# Side-chain swaps in a nanobody against the heme-degrading monooxygenase HmoA

The nanobody covers a surface of actinomycete HmoA where a helical stretch, bearing both charged and nonpolar side chains, lies beside a loop and a strand. All structures and outcomes described here are predictions from models, and none has been checked by experiment.

Target sequence: MILEVALIDIRPGEEEAFAAAYRKAHPIVRGTPGFRSIRMTRGVESPSRFVLLVEWDSVEAHLENFRASERFNEWRGLIGQYFAGPPLVEHFTDVPTDA

Starting nanobody: EVQVVESGGGLVQPGGSLRLSCAASGFSLTDILNAIAWYRQAPGNQHERVAIIFGSGRTKYPDSVKGRFTISRDNAKNTGYLQMNSLKSEDTAVYYCARERFELRTDEQYIYWGQGTQVTVSS

Predicted structure:
């Protein structure tokens, strides 16, 4: 289980258009082999900053099944116009809470 | 500094075989951030990806060549290969080796193209 965290800065004034575009686009990600879950969040202190959270089976699933596919081109084509700059993307694993 | 250089193209009759080579430099073929792909382009058409091998070793093919084309690599030589069997006249195209680079810390990805090698299938 891998959590993809994408920090997305949106051009000021385009936040609502971006959110609407995301609502149209998120099913594209859902159809990907190795996908687990997706959640988009919006900054409270910084309302033009969004954090996308996607769970994948592995980093390879994210790269090989989504980033290398036409799904990614379609996704990026729907939402990328609103970005103020390239998203910062990192991958995380759980810190266990049980011994 | 990143380069891919194709070789092995030529003229072959229908039903024949060719093996293309892709000499890679400036990156590791086993890095999960890199893939080697083969594309082809006939005059007037868009590029079509006909094979990809990921850093993991996993491969993918479109239906148009599945079962006839096999992508592989030799990690010691940092070289990729495309074995093309049962060639048809519609396989005639310029074939390009490409490095597909995935950036983990952004959503960006880049394709670094070779110069191309001509494959002609005709009687």

At the start, the binder's CDR2 meets target Glu64, Asn65 and Ala68. Its CDR3 hydrogen-bonds with target Arg67 and forms salt bridges with target Arg76 and Glu90. Each design is made from, and compared with, the best one so far, called the incumbent. Residues belong to the binder unless identified as the target's.

## 1. E108R+Q109N

E108R+Q109N outperforms the starting nanobody in silico and becomes the incumbent. In CDR3, Arg108 keeps the backbone hydrogen bond to target Arg67 and shifts its packing from target Pro86 to target Arg76, despite their like charges. Asn109 retains glutamine's bond to the backbone of target Arg67, bonds further with that residue and touches target Phe72. Nearby, Arg105 and Thr106 lose backbone bonds. Either swap could account for the gain.

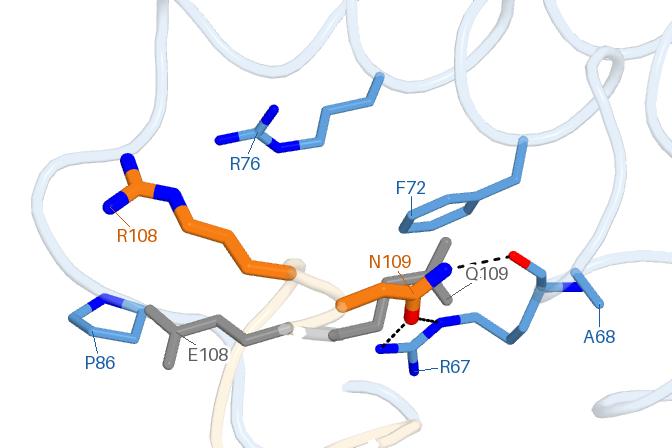
E108R+Q109N, with old side chains in gray, new ones in orange, and target Arg67, Ala68, Phe72, Arg76 and Pro86 in blue. Here and below, any dashes link polar atoms that lie close in one sampled model; the description keeps to bonds found in a majority of the models.

## 2. F102G

F102G ranks far worse. Phe102, in CDR3, rests against helical target residues Arg67 and Ala68, and with glycine the nanobody cannot be placed reliably. Losing the ring probably removes important packing and may also loosen the loop.

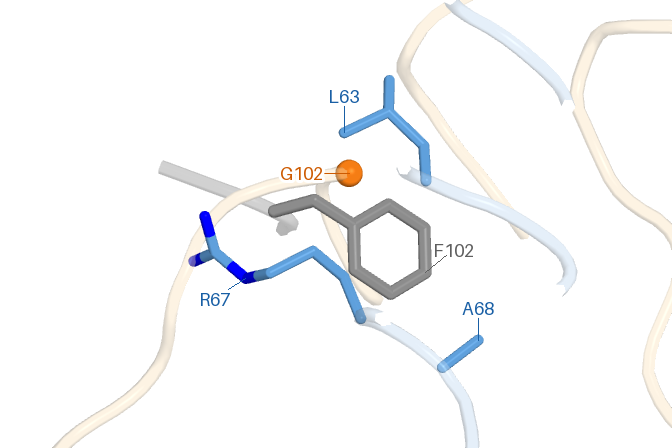
F102G, laid onto the earlier design's pose, with target Leu63, Arg67 and Ala68.

## 3. E100F

E100F is predicted to be beneficial and is carried forward. Glu100 in CDR3 has no lasting contact with HmoA, whereas phenylalanine lies against target Ala68, plausibly covering its nonpolar methyl group. Phe102 also reaches target Leu63, and Arg105 regains its backbone bond with target Val89, although Leu104 loses packing.

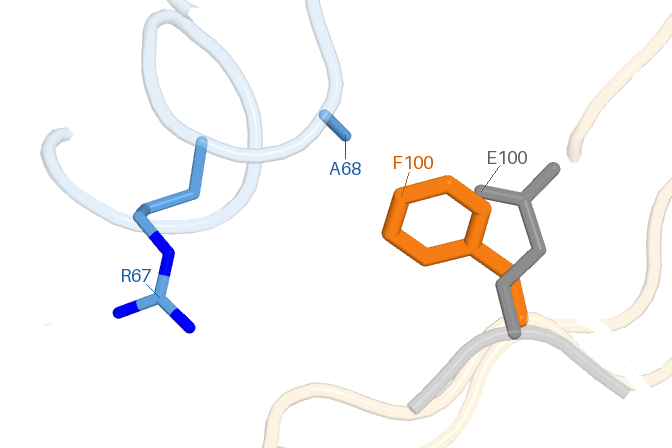
E100F beside target Arg67 and Ala68.

## 4. R108D

R108D comes out behind in the prediction. Aspartate preserves the backbone bond to target Arg67 but lacks the contact that Arg108 makes with target Pro86 in this incumbent. The short side chain may be unable to reach that loop.

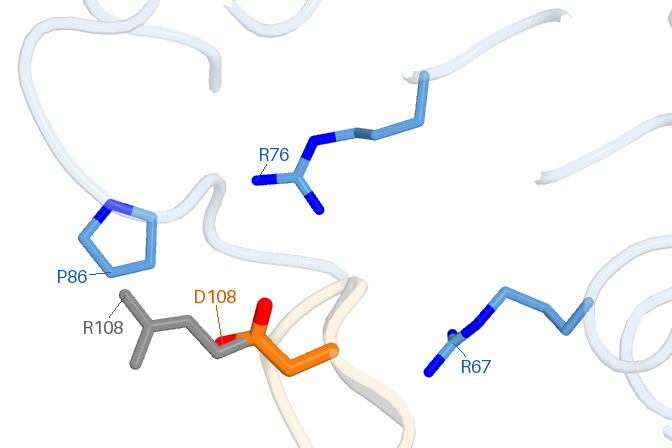
R108D with target Arg67, Arg76 and Pro86.

## 5. D107Q+N109W

D107Q+N109W underperforms by a wide margin in silico. The pair removes the Asp107 charge that pairs with target Arg76 and puts a bulky ring where Asn109 bonds to target Arg67. No dependable binding arrangement emerges, and either CDR3 swap could be responsible.

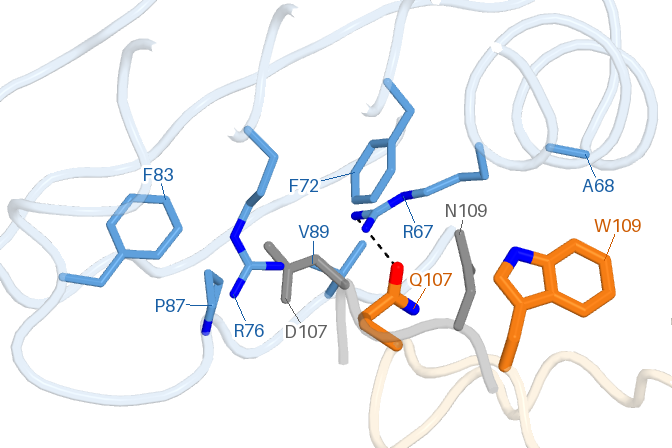
D107Q+N109W among target residues including Arg67, Phe72, Arg76 and Pro87.

## 6. F102Y

F102Y is predicted to be strongly deleterious. Tyrosine keeps the packing against target Leu63, Arg67 and Ala68 and adds a hydrogen bond to the backbone of target Leu63. These contacts do not explain the drop, though burying a polar hydroxyl may cost more than the bond returns.

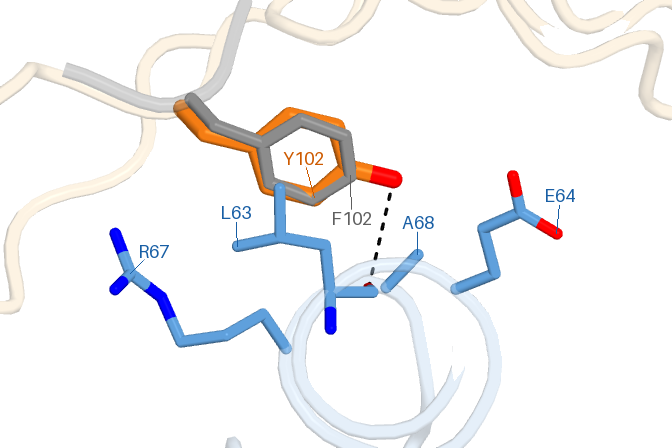
F102Y with target Leu63, Glu64, Arg67 and Ala68.

## 7. E103D

With E103D, the design ranks worse. Both acids only graze target Arg67 from this CDR3 position, so direct contacts offer no explanation. Elsewhere, Thr106 meets target Pro86 and Arg108 approaches the like charge of target Arg76, hinting at a shift in the loop.

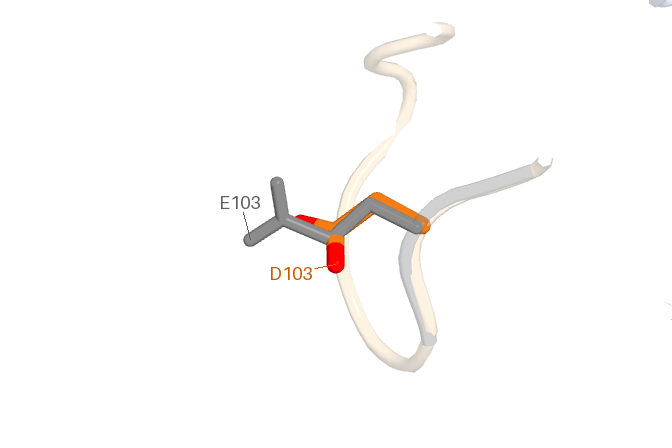
E103D, with no target residue near enough to be drawn.

## 8. F102K

F102K falls far behind in the prediction. A flexible, charged side chain replaces the ring that lies against target Leu63, Arg67 and Ala68, and the nanobody's placement becomes uncertain. Lysine probably suits neither the nonpolar surface nor the target arginine's charge.

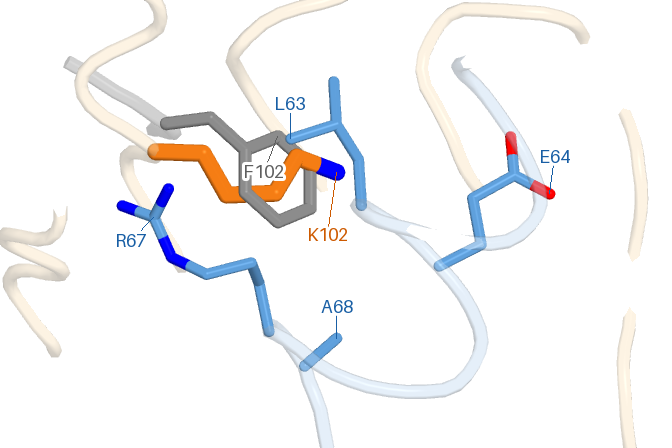
F102K near target Leu63, Glu64, Arg67 and Ala68.

## 9. D107L

D107L ranks much worse than the incumbent. Leucine keeps contact with target Arg76 and Pro87 and adds target Phe72, Phe83 and Val89, but it cannot form aspartate's salt bridge with target Arg76. The wider nonpolar packing apparently does not compensate for the lost charge pair.

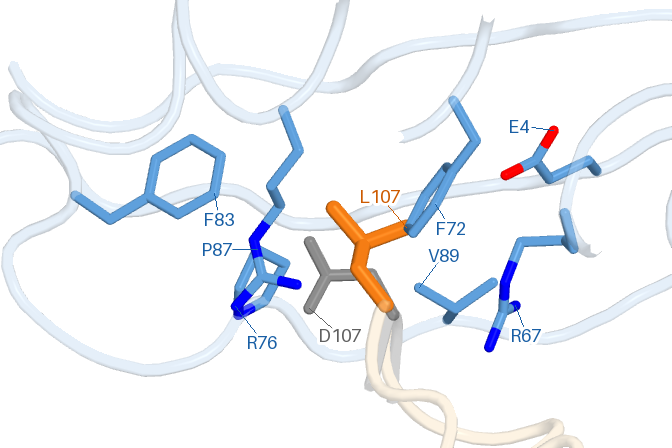
D107L amid target residues including Phe72, Arg76, Phe83, Pro87 and Val89.

## 10. I32Y

I32Y comes out ahead in the prediction and joins the incumbent. In CDR1, Ile32 touches target Val59, Glu60 and Leu63, while tyrosine contacts only the valine and leucine. Asp107 also gains packing against target Phe72. A broad ring may cover the nonpolar helical patch better, although the contacts alone do not establish this.

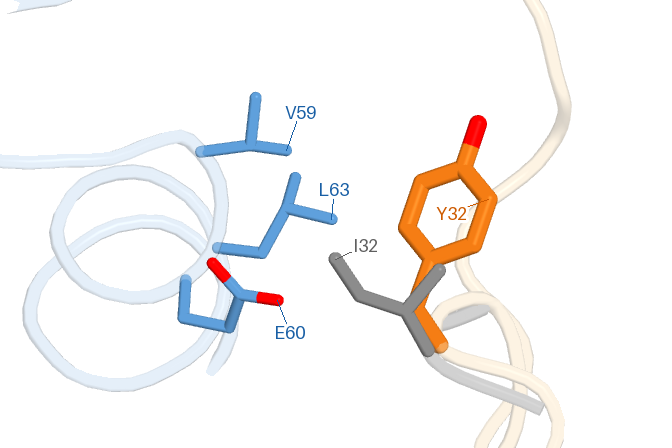
I32Y beside target Val59, Glu60 and Leu63.

## 11. D107E

In silico, D107E underperforms severely. Like aspartate, glutamate contacts target Phe72, Arg76 and Pro87 and forms the salt bridge, so no lost interaction accounts for the result. Its extra methylene may strain the fit, which would mean that length matters here as well as charge.

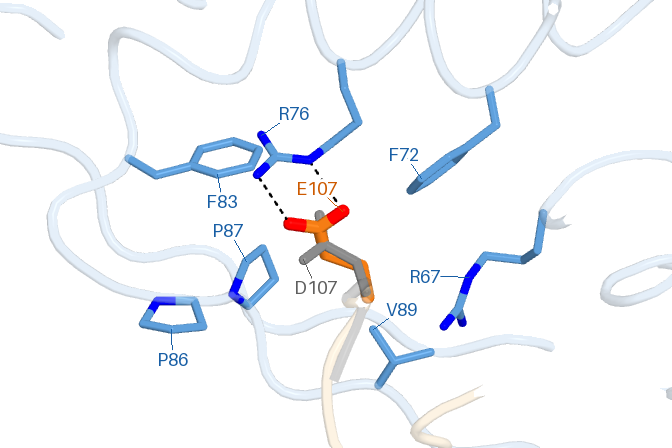
D107E with target residues including Phe72, Arg76 and Pro87.

## 12. R58N+R108D

R58N+R108D is predicted to be deleterious. In CDR2, Arg58 has a salt bridge with target Glu64 and a hydrogen bond to target Asn65, whereas Asn58 only hydrogen-bonds to the glutamate. Asp108 turns a like-charge approach to target Arg76 into a salt bridge but loses target Pro86, and Arg105 loses its backbone bond to the target strand. The swaps' shares are unresolved, though R108D alone also trails in design 4.

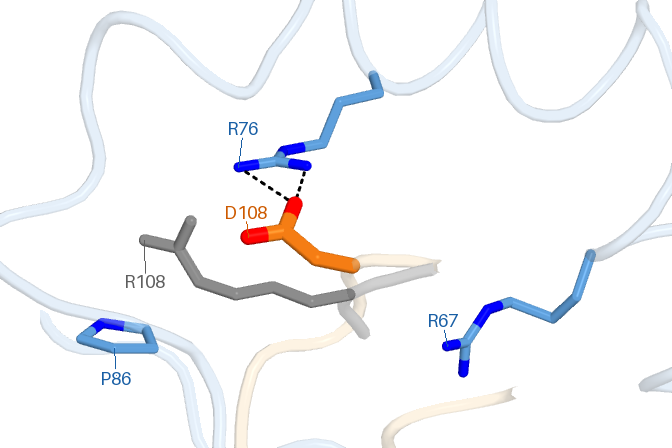
The R108D swap with target Arg67, Arg76 and Pro86.

## 13. R58L+R105N

The R58L+R105N design ranks far worse. It removes the Arg58 charge that pairs with target Glu64 and the Arg105 charge that pairs with target Glu90, and the complex can no longer be modelled with confidence. Because the helix and strand contacts are altered together, neither swap can be singled out.

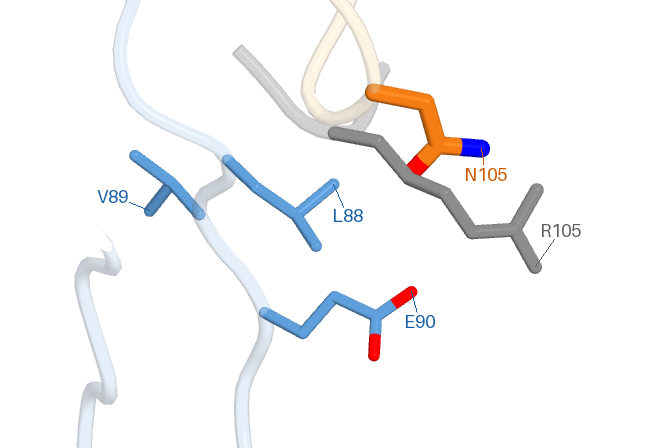
The R105N swap, laid onto the earlier design's pose, with target Leu88, Val89 and Glu90.

## 14. F102L

F102L comes out far behind in the prediction. Leucine still touches target Arg67 and Ala68 but misses target Leu63, and Arg105 loses its backbone bond to the strand. Together with the glycine, tyrosine and lysine results, this suggests that the site favors an aromatic ring without a polar group.

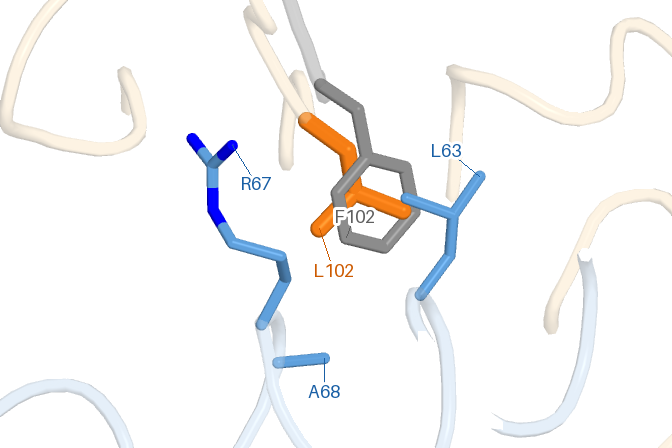
F102L against target Leu63, Arg67 and Ala68.

## 15. R105G

R105G is predicted to be roughly neutral, and the incumbent keeps Arg105. Glycine gives up the packing against target Leu88 and Glu90 and the salt bridge with the latter, yet preserves the backbone-to-backbone bond with target Val89. The side chain thus seems dispensable. This casts suspicion on R58L in design 13, although asparagine at position 105 need not behave like glycine.

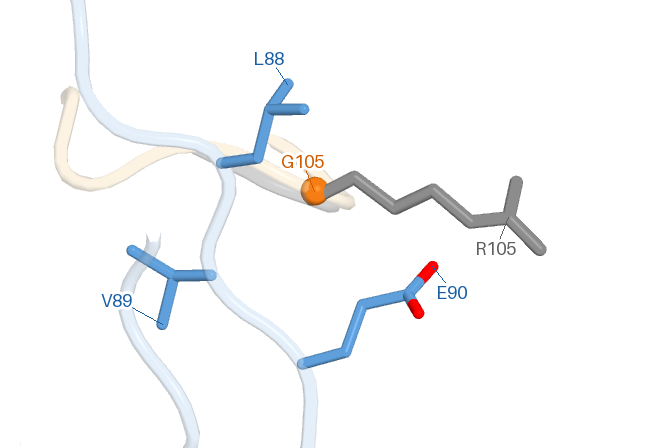
R105G alongside target Leu88, Val89 and Glu90.

## 16. N109D

N109D underperforms heavily in silico. Aspartate replaces asparagine's hydrogen bonds to target Arg67, including the one to its backbone, with a salt bridge. Arg58, Arg105 and Asp107 also lose contacts. A carboxylate cannot donate a hydrogen bond as an amide can, which may be why the complementary charge is a poor trade.

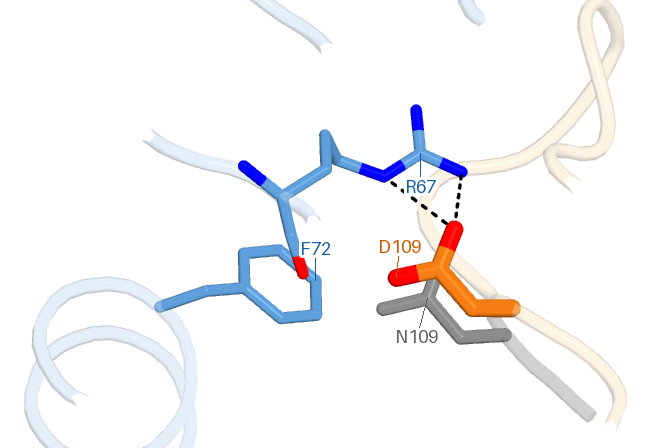
N109D with target Arg67 and Phe72.

## 17. F100W+D107E

F100W+D107E ranks much worse. Trp100 rests on target Ala68 as phenylalanine does. Glu107 exchanges the salt bridge with target Arg76 for a backbone hydrogen bond and sits near the like charge of target Glu4, while Arg105 and Thr106 lose backbone bonds. D107E alone produces a large drop in design 11, so the effect of tryptophan remains unknown.

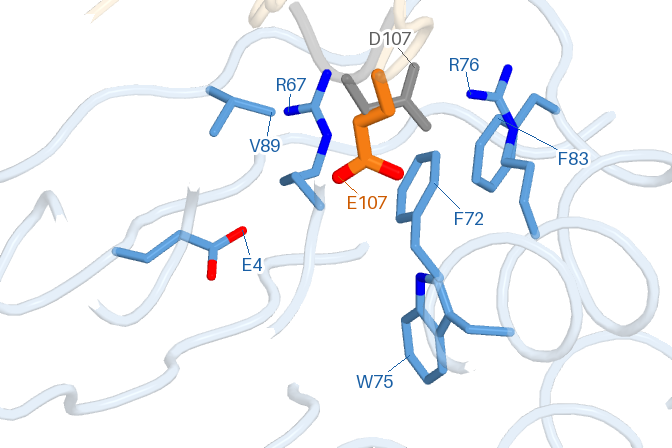
The D107E swap among target residues including Glu4, Phe72, Arg76 and Val89.

## 18. S56Y

S56Y is predicted to be highly deleterious. At this CDR2 position, tyrosine hydrogen-bonds to target Glu64 as serine does and adds packing against target Glu60 and Glu64. However, Tyr32 loses target Leu63, Arg58 loses target Asn65 and Phe100 loses target Ala68. The larger side chain may push the nanobody out of its fit along the helical surface.

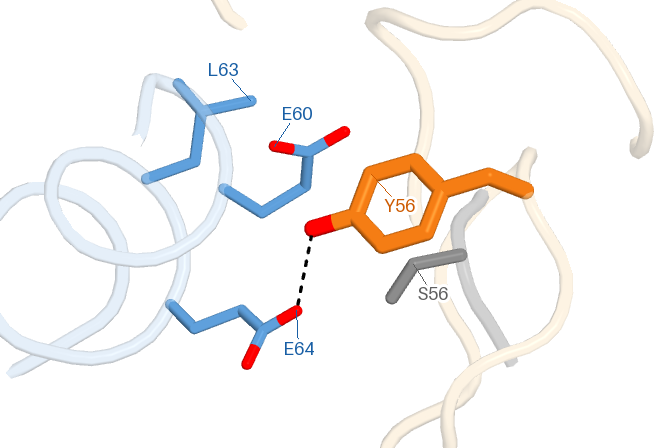
S56Y next to target Glu60, Leu63 and Glu64.

## 19. D107L

D107L, now in the presence of Tyr32, again lands far behind in the prediction. Leucine lies against target Phe72, Phe83, Pro87 and Val89, with a backbone hydrogen bond to target Arg76 in place of the salt bridge. Arg105 and Arg108 also lose packing. The repeat supports a preference for a short acid despite the nonpolar neighbors.

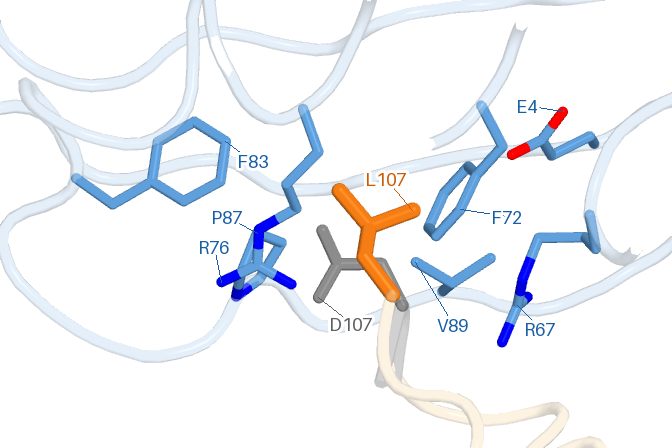
D107L with target residues including Phe72, Arg76, Phe83, Pro87 and Val89.

## The resulting nanobody and what HmoA favors

Design 10 is the best overall. It carries I32Y+E100F+E108R+Q109N, ranks far better than the starting nanobody and has a confidently predicted interface.

Final sequence: EVQVVESGGGLVQPGGSLRLSCAASGFSLTDYLNAIAWYRQAPGNQHERVAIIFGSGRTKYPDSVKGRFTISRDNAKNTGYLQMNSLKSEDTAVYYCARFRFELRTDRNYIYWGQGTQVTVSS

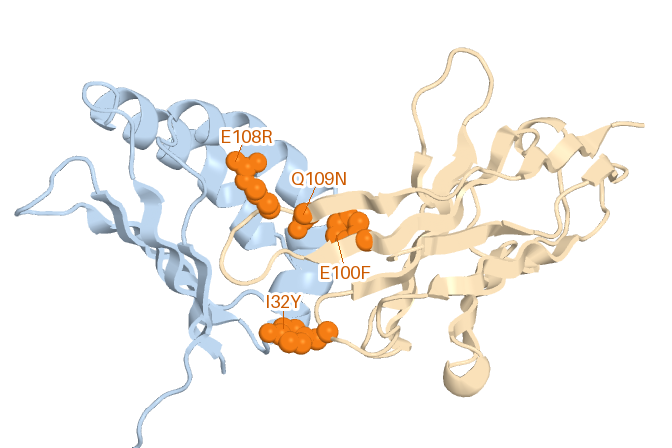
The whole final complex, with the target in pale blue, the binder in pale orange and side chains that differ from the start as orange spheres.

The predictions favor an interface carried by CDR3, with phenylalanine at position 102 against target Leu63, Arg67 and Ala68, aspartate at 107 paired with target Arg76, and a neutral amide at 109 bonded to target Arg67. Around this core they favor phenylalanine at 100 over target Ala68, tyrosine at 32 over target Val59 and Leu63, and arginine at 108 and glutamate at 103 rather than aspartate at either. In CDR2, the small Ser56 suits target Glu64. Arg58 probably does too, although it is never swapped alone. At position 105, glycine serves about as well as arginine and keeps the backbone bond to the target strand.

The changes to avoid, according to the predictions, are shrinking Phe102 or making it polar, lengthening or neutralizing Asp107, placing an acid at 109 and putting a bulky ring at 56. On this surface, an added contact or salt bridge often fails to improve predicted binding when it displaces a side chain that already fits.